# Reshaping a minibinder against TusB

The target was the sulfurtransferase complex subunit TusB from Cycloclasticus sp.

Target sequence: MLFIINKNSAVIGGCIAKASADDVVLLIEDAVFAVIECGESPVMRRSDNNTAAIYALSPDMQARGVREAACHKHIKFVDYTGFVELVVNHNPVRSIF

Starting minibinder: MSEKAEKLFKQSGRFIRLALKSLKPAKIEIYEDGKIVFEGIIDEDDLEYDDEESIIDINAKYDKDGNLIMIFKKEGEDHTLTVILKPIKEN

Here is the predicted structure of the unmutated complex.
Amino acid sequence: MLFIINKNSAVIGGCIAKASADDVVLLIEDAVFAVIECGESPVMRRSDNNTAAIYALSPDMQARGVREAACHKHIKFVDYTGFVELVVNHNPVRSIF
Amino acid sequence: MSEKAEKLFKQSGRFIRLALKSLKPAKIEIYEDGKIVFEGIIDEDDLEYDDEESIIDINAKYDKDGNLIMIFKKEGEDHTLTVILKPIKEN
């Protein structure tokens, strides 16, 4: 399942904690701020590979001045075409606002 | 289109906008429960969307002709909205 989250809120941490390794999380809009590596990031560094993949929408990052070099090392990035590929390949998709 | 369909379209608008940014130029067809309620071209920058908190389920696929079919459903409701993006080719 693909989860799409648009707010930098506790929903991100809750969704990641419940997601399985087969799930994907996509952060869009203001939620992309959560990918910045700092002490209180809700995407929390993971110590293994059995957790959901976490993507951030690059155009939303660019609009907000979020650089890829400033992100947690496990974050993946997609453009608009990558967004479409994610939603097509990870049915069903659930958007959580 | 009905009031319910218009609300769901606005609640899904951010995803329609993102898909349009990938696929433009494209023609849009909108179906409410299998019945066409809109056909035309929409500029993705003119899409309005509702920021009301909600949970929207999305199923998306390409058909054999390369059109993107997106099916939106609000959690807890039986009402669905189908949006088809048909890429426009220059002749």
């Amino acid at each position: 399942m693909l989860f799409i989250i648009n707010k930098n809120s506790a929903v991100i941490g809750g969704c990641i904690a419940k997601a399985s390794a087969d799930d994907v999380v996509l952060l869009i809009e203001d939620a992309v701020f959560a990918v910045i590596e700092c002490g209180e990031s809700p995407v929390m560094r993971r110590s293994d590979n059995n957790t959901a993949a976490i993507y951030a929408l690059s155009p939303d990052m660019q609009a907000r001045g979020v650089r890829e070099a400033a992100c947690h090392k496990h974050i993946k990035f997609v453009d608009y075409t990558g967004f479409v590929e994610l939603v097509v390949n990870h049915n069903p998709v659930r958007s959580i606002f | 289109m009905s009031e319910k369909a218009e609300k769901l379209f606005k609640q899904s608008g951010r995803f329609i906008r993102l898909a349009l940014k990938s696929l433009k130029p494209a023609k849009i067809e909108i179906y409410e429960d299998g019945k066409i309620v809109f056909e035309g071209i929409i500029d993705e920058d003119d899409l309005e969307y509702d920021d009301e908190e909600s949970i929207i389920d999305i199923n998306a696929k390409y058909d054999k002709d390369g059109n993107l079919i997106m099916i939106f459903k609000k959690e807890g409701e039986d009402h669905t909205l189908t949006v088809i993006l048909k890429p426009i080719k220059e002749n």

Every structure and every change in binding described here was predicted by computation, and none was measured.

## 1. A19L, I56D and E75Q

Together, A19L, I56D and E75Q reduced predicted binding relative to the starting design, our first parent. L19 in helix 1 settled against the target's F83 and V84. But position 56 in strand 3 lost its backbone hydrogen bond to target S95, and the neutral Q75 gave up a salt bridge to target R94. Those losses may have outweighed the new packing.

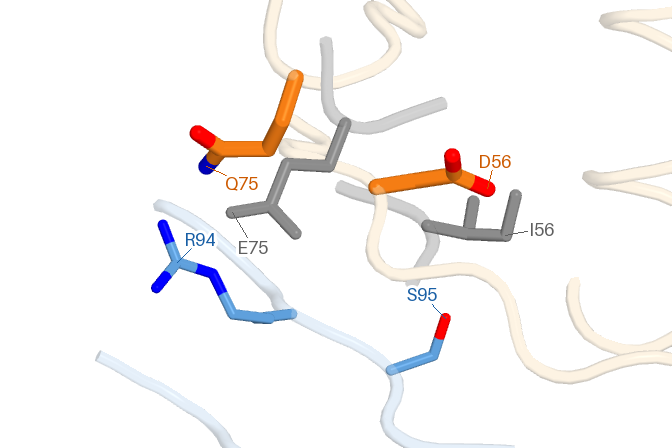
I56D and E75Q near target R94 and S95, with old side chains in gray, new ones in orange and target residues in blue. Each close-up shows one of several predicted models, with close polar atoms joined by dashes; a bond that most other predictions lack is treated as absent in the text.

## 2. I41N and E52D

With I41N and E52D, predicted binding was unchanged. Both sat in loops, position 41 without lasting target contact and position 52 just brushing target F97. The binder's E53 lost its salt bridge to target K7, apparently at little cost.

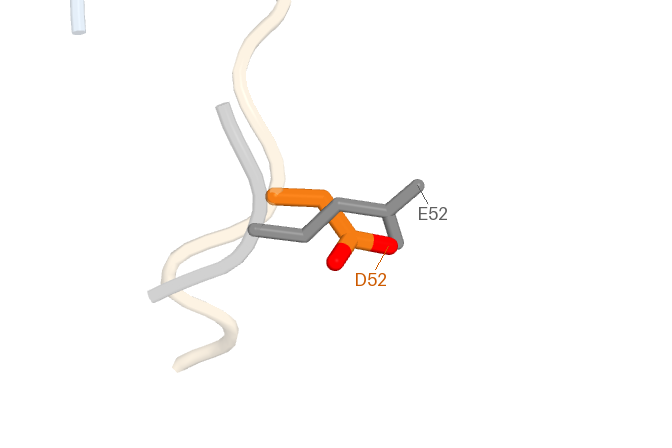
E52D, with no target residue near enough to draw.

## 3. F15W, L18V and E52F

The variant carrying F15W, L18V and E52F was predicted to destabilize the complex. In helix 1, W15 kept the target's I4 and F83 but lost S95 and F97, while the shorter V18 no longer reached target L57. F52 still only grazed the target. A poorer fit along the helix seemed the likely cause.

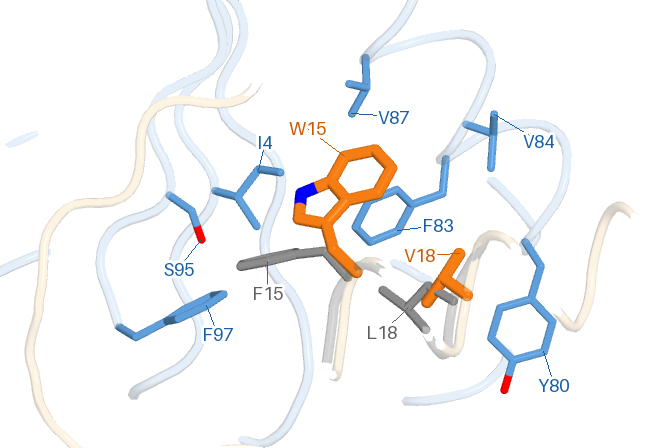
F15W and L18V among target I4, Y80, F83 and F97.

## 4. R14E, Y49M and N59E

R14E, Y49M and N59E left predicted binding about the same. That was surprising, because the helix 1 change replaced a salt bridge to target E29 with a negative charge near both E29 and target D60. Positions 49 and 59 were marginal throughout. New packing by the binder's F15 and L18 may have compensated, although F15 lost contacts too.

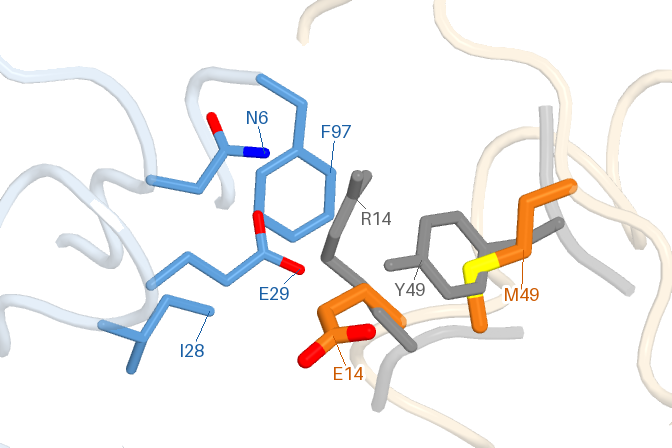
R14E and Y49M near target N6, I28, E29 and F97.

## 5. D57I and A60R

Predicted binding fell with D57I and A60R, both in strand 3. R60 added hydrogen bonds to the backbone of target V87 and V88, but I57 surrendered the salt bridge to target R94 and gained little in return. Either that loss or the bulk of arginine could have been responsible.

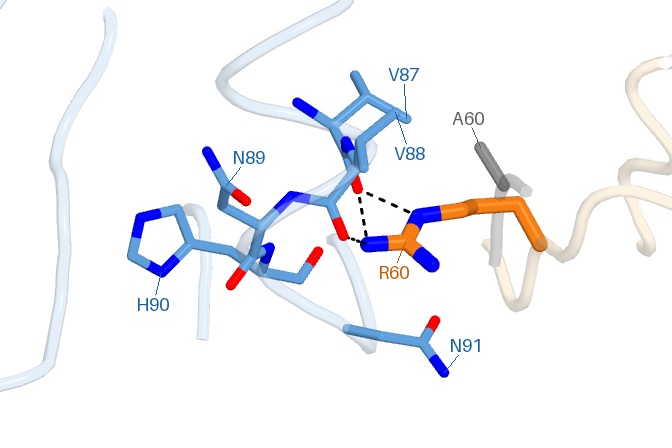
A60R beside target V87, V88 and N91.

## 6. R14Q and K21M

Combining R14Q with K21M made no appreciable difference to predicted binding. Q14 stayed against target F97 without the salt bridge to target E29, again suggesting that this charge pair was dispensable. M21 lay against target Y80, as the lysine's hydrocarbon stem could also do.

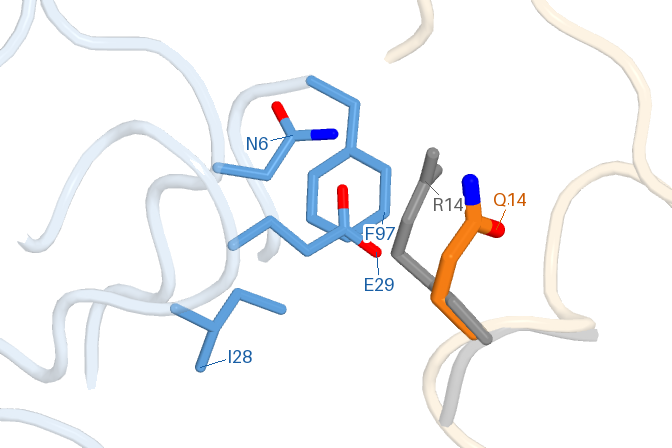
R14Q near target E29 and F97.

## 7. R14N, E53F and I58L

R14N, E53F and I58L reduced predicted binding. N14 hydrogen-bonded to target E29 but left F97. F53 traded its salt bridge with target K7 for contact with F97, and L58 in strand 3 reached target V87. Elsewhere, the binder's S54 lost its backbone bond to F97 and its E75 lost target R94, so no single culprit emerged.

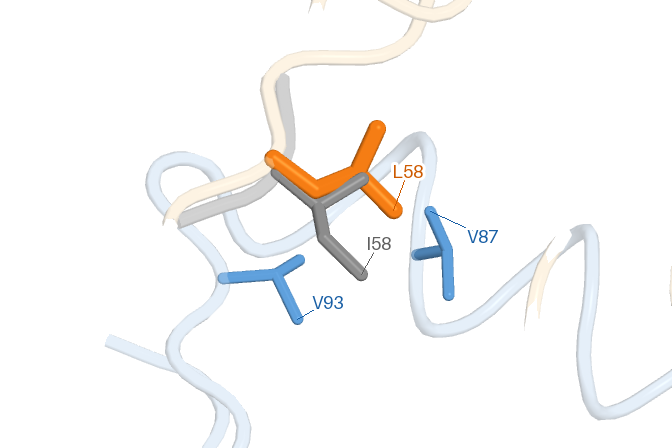
I58L beside target V87 and V93.

## 8. I55L and I58M

For I55L with I58M, predicted binding was essentially unchanged. L55 slipped away from target R94, while M58 kept target V93 and added V87. The backbone bond from binder S54 to target F97 disappeared again, so losing it did not always bring a net penalty.

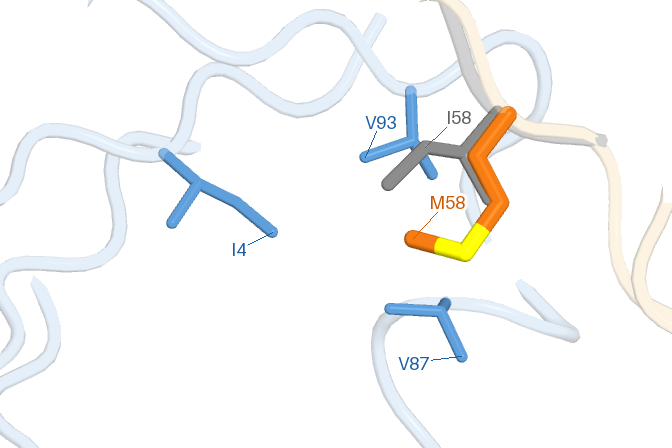
I58M near target I4, V87 and V93.

## 9. F15T and Y62K

F15T and Y62K improved predicted binding, and this variant became the parent. Both removed aromatic packing: T15 only skimmed target F83, S95 and F97, and K62 in strand 3 only skimmed target V84 and V88. The binder's L18 gained target I28, but it had also done so in variants that fared no better. The contacts did not explain the gain.

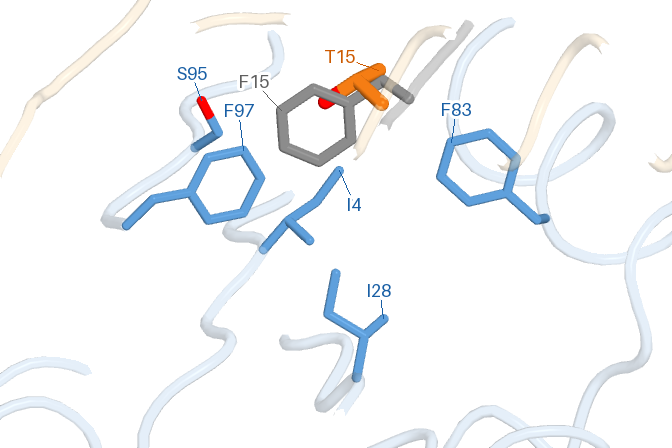
F15T facing target I4, I28, F83, S95 and F97.

## 10. K21Q and E52D

On this new parent, K21Q and E52D had no clear effect on predicted binding. Position 52 stayed off the target, and Q21 rested against target Y80 as lysine and methionine had. That contact seemed to need no charge.

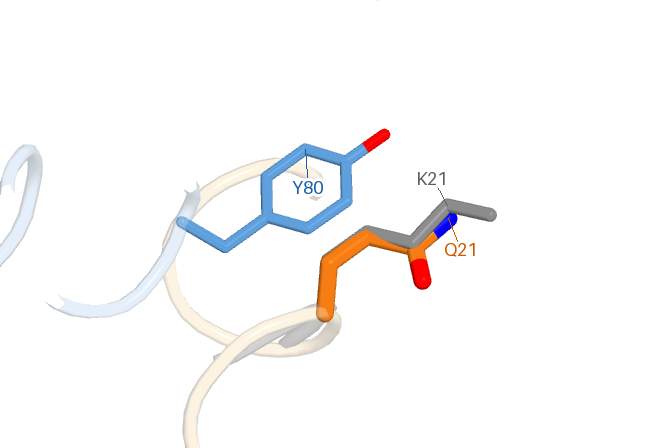
K21Q next to target Y80.

## 11. D57H and I58V

D57H plus I58V was predicted to destabilize the complex. H57 lay against target R94 but no longer formed a salt bridge with it. The smaller V58 preserved both its packing and its backbone bond with target V93. The lost charge pair was the more visible suspect, though neither change was tested alone.

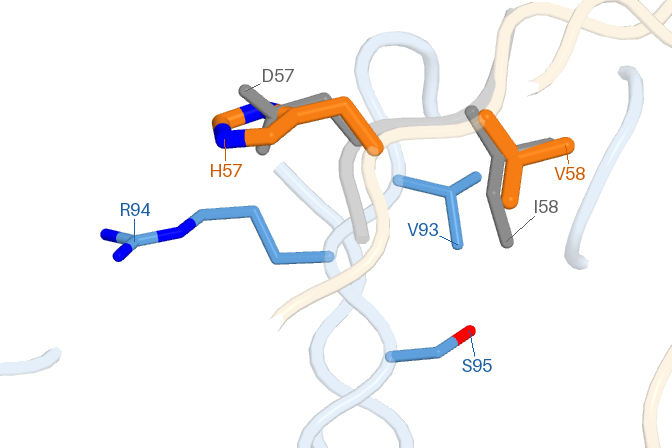
I58V and D57H along target V93, R94 and S95.

## 12. E52A and A60M

Predicted binding dropped with E52A and A60M. A52 hardly met the target. M60 spread across target V84, V87 and V88 but lost the backbone hydrogen bond to target N91. As with arginine, a larger residue here accompanied a worse result, suggesting that alanine suited this close approach.

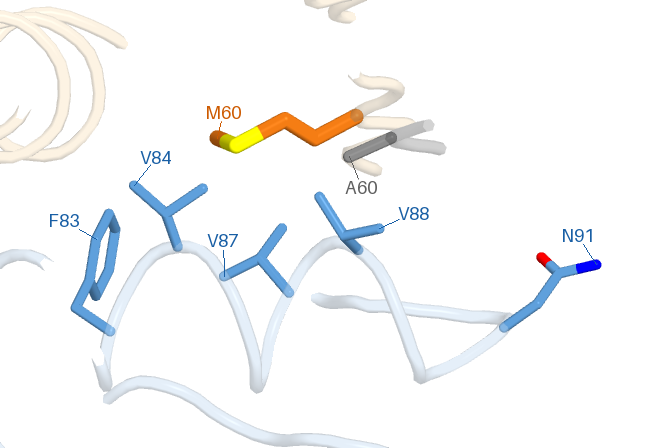
A60M against target V84, V87, V88 and N91.

## 13. L18K, S54I and I56V

The changes L18K, S54I and I56V lowered predicted binding. In strand 3, I54 and V56 kept their backbone bonds. K18 formed salt bridges to target E29 and D60, yet still lay among the target's I28, L57, Y80 and F83. Stripping water from a charge in such hydrophobic surroundings may have cost more than the bridges returned.

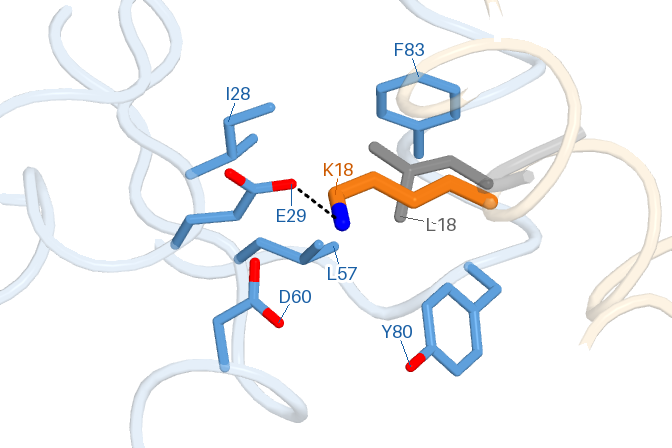
L18K among target I28, E29, L57, D60, Y80 and F83.

## 14. I55F and E75R

I55F and E75R together were predicted to destabilize the complex. F55 shifted from target R94 to I96. In the loop, E75 had been only loosely in touch with R94 in this parent, but R75 placed a positive charge beside it, which plausibly added repulsion.

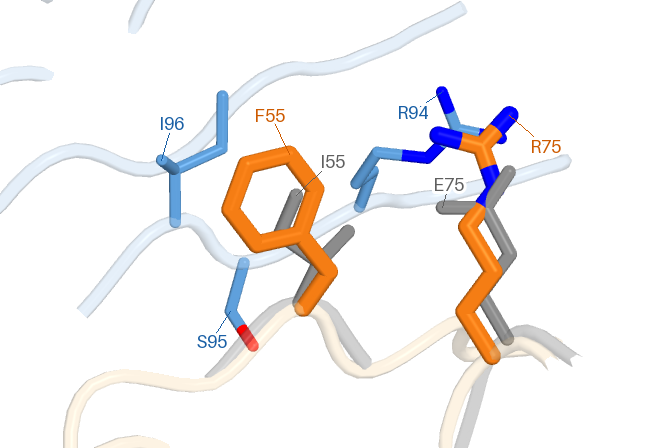
I55F and E75R near target R94, S95 and I96.

## 15. S54A and I58T

With S54A and I58T, predicted binding improved, giving us a new parent. A54 retained the backbone bond to target F97, and T58 retained both the backbone bond and the packing with target V93. Threonine is branched like isoleucine and suits a strand, but the unaltered contacts offered no reason for the improvement.

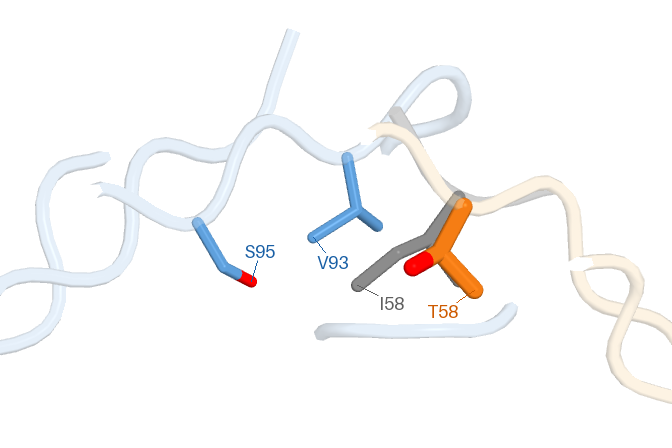
I58T beside target V93 and S95.

## 16. R14K, E53P and D57M

R14K, E53P and D57M were predicted to stabilize the complex and were carried forward as the parent. K14 let go of target N6 but kept F97 and the salt bridge to E29, while P53 eased away from F97. M57 exchanged its salt bridge for packing against target P92 and R94. Aspartate was therefore replaceable, perhaps because flexible methionine fitted better than isoleucine or histidine, though the three changes shared the credit.

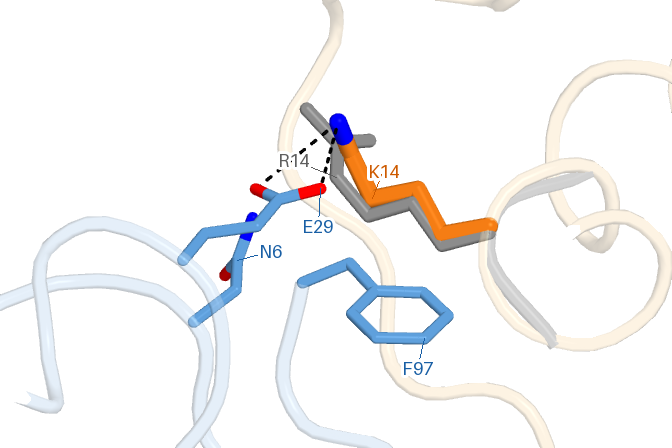
R14K near target N6, E29 and F97.

## 17. N59H and E75H

N59H and E75H sharply reduced predicted binding. H59 remained at the fringe of target N91, while H75 lost the salt bridge to target R94. The binder's M57 gained target V87 and V93, but binder L18, A54 and I55 all lost contacts, suggesting a shifted interface. With D57 already gone, E75 may have mattered more as the remaining acidic partner of R94.

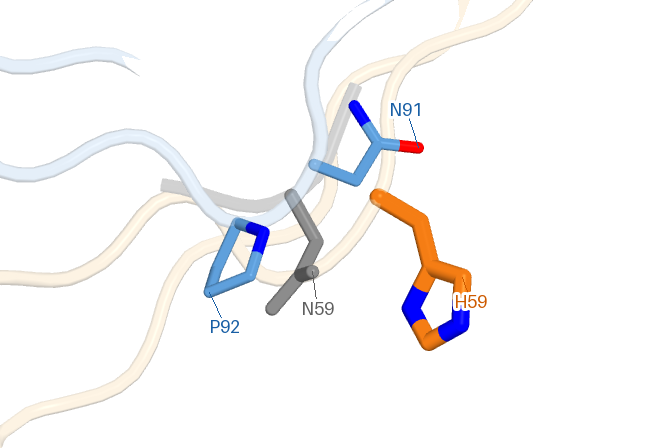
N59H near target N91 and P92.

## What the predictions favored

The best design was variant 16, which combined R14K, F15T, E53P, S54A, D57M, I58T and Y62K. Its predicted binding was greatly improved over the start, and its interface was modelled with confidence.

Final sequence: MSEKAEKLFKQSGKTIRLALKSLKPAKIEIYEDGKIVFEGIIDEDDLEYDDEPAIIMTNAKKDKDGNLIMIFKKEGEDHTLTVILKPIKEN

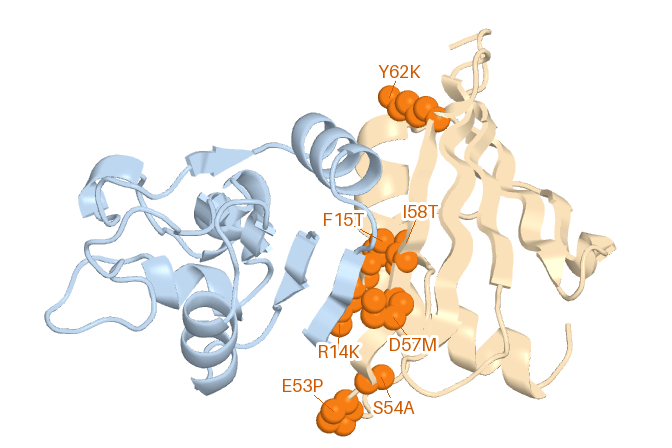
The final complex, with the target in pale blue, the binder in pale orange and side chains that differ from the start as orange spheres.

The predictions favored a binder strand paired with the target's last strand, with backbone bonds from binder positions 54, 56 and 58 to target F97, S95 and V93. Alanine, isoleucine and threonine served there, with I55 and M57 lying against target R94. They also favored an acid at binder position 75 to meet R94, and a small A60 against target V87 and V88. Nearby, binder L68 covered target V84, and K62 ended up in a salt bridge with target E85.

On helix 1, the favored residue was leucine at position 18, in the target's hydrophobic patch of I28, L57, Y80 and F83. Binder K21 and S22 flanked Y80, and K14 paired with target E29, although positions 14 and 21 tolerated other side chains. Neither 15 nor 62 needed an aromatic ring.

Since changes always came in groups, the cautions remain inferences. The predictions argued against charging or shortening position 18, putting aspartate at 56, enlarging 60, and removing or reversing the negative charge at 75.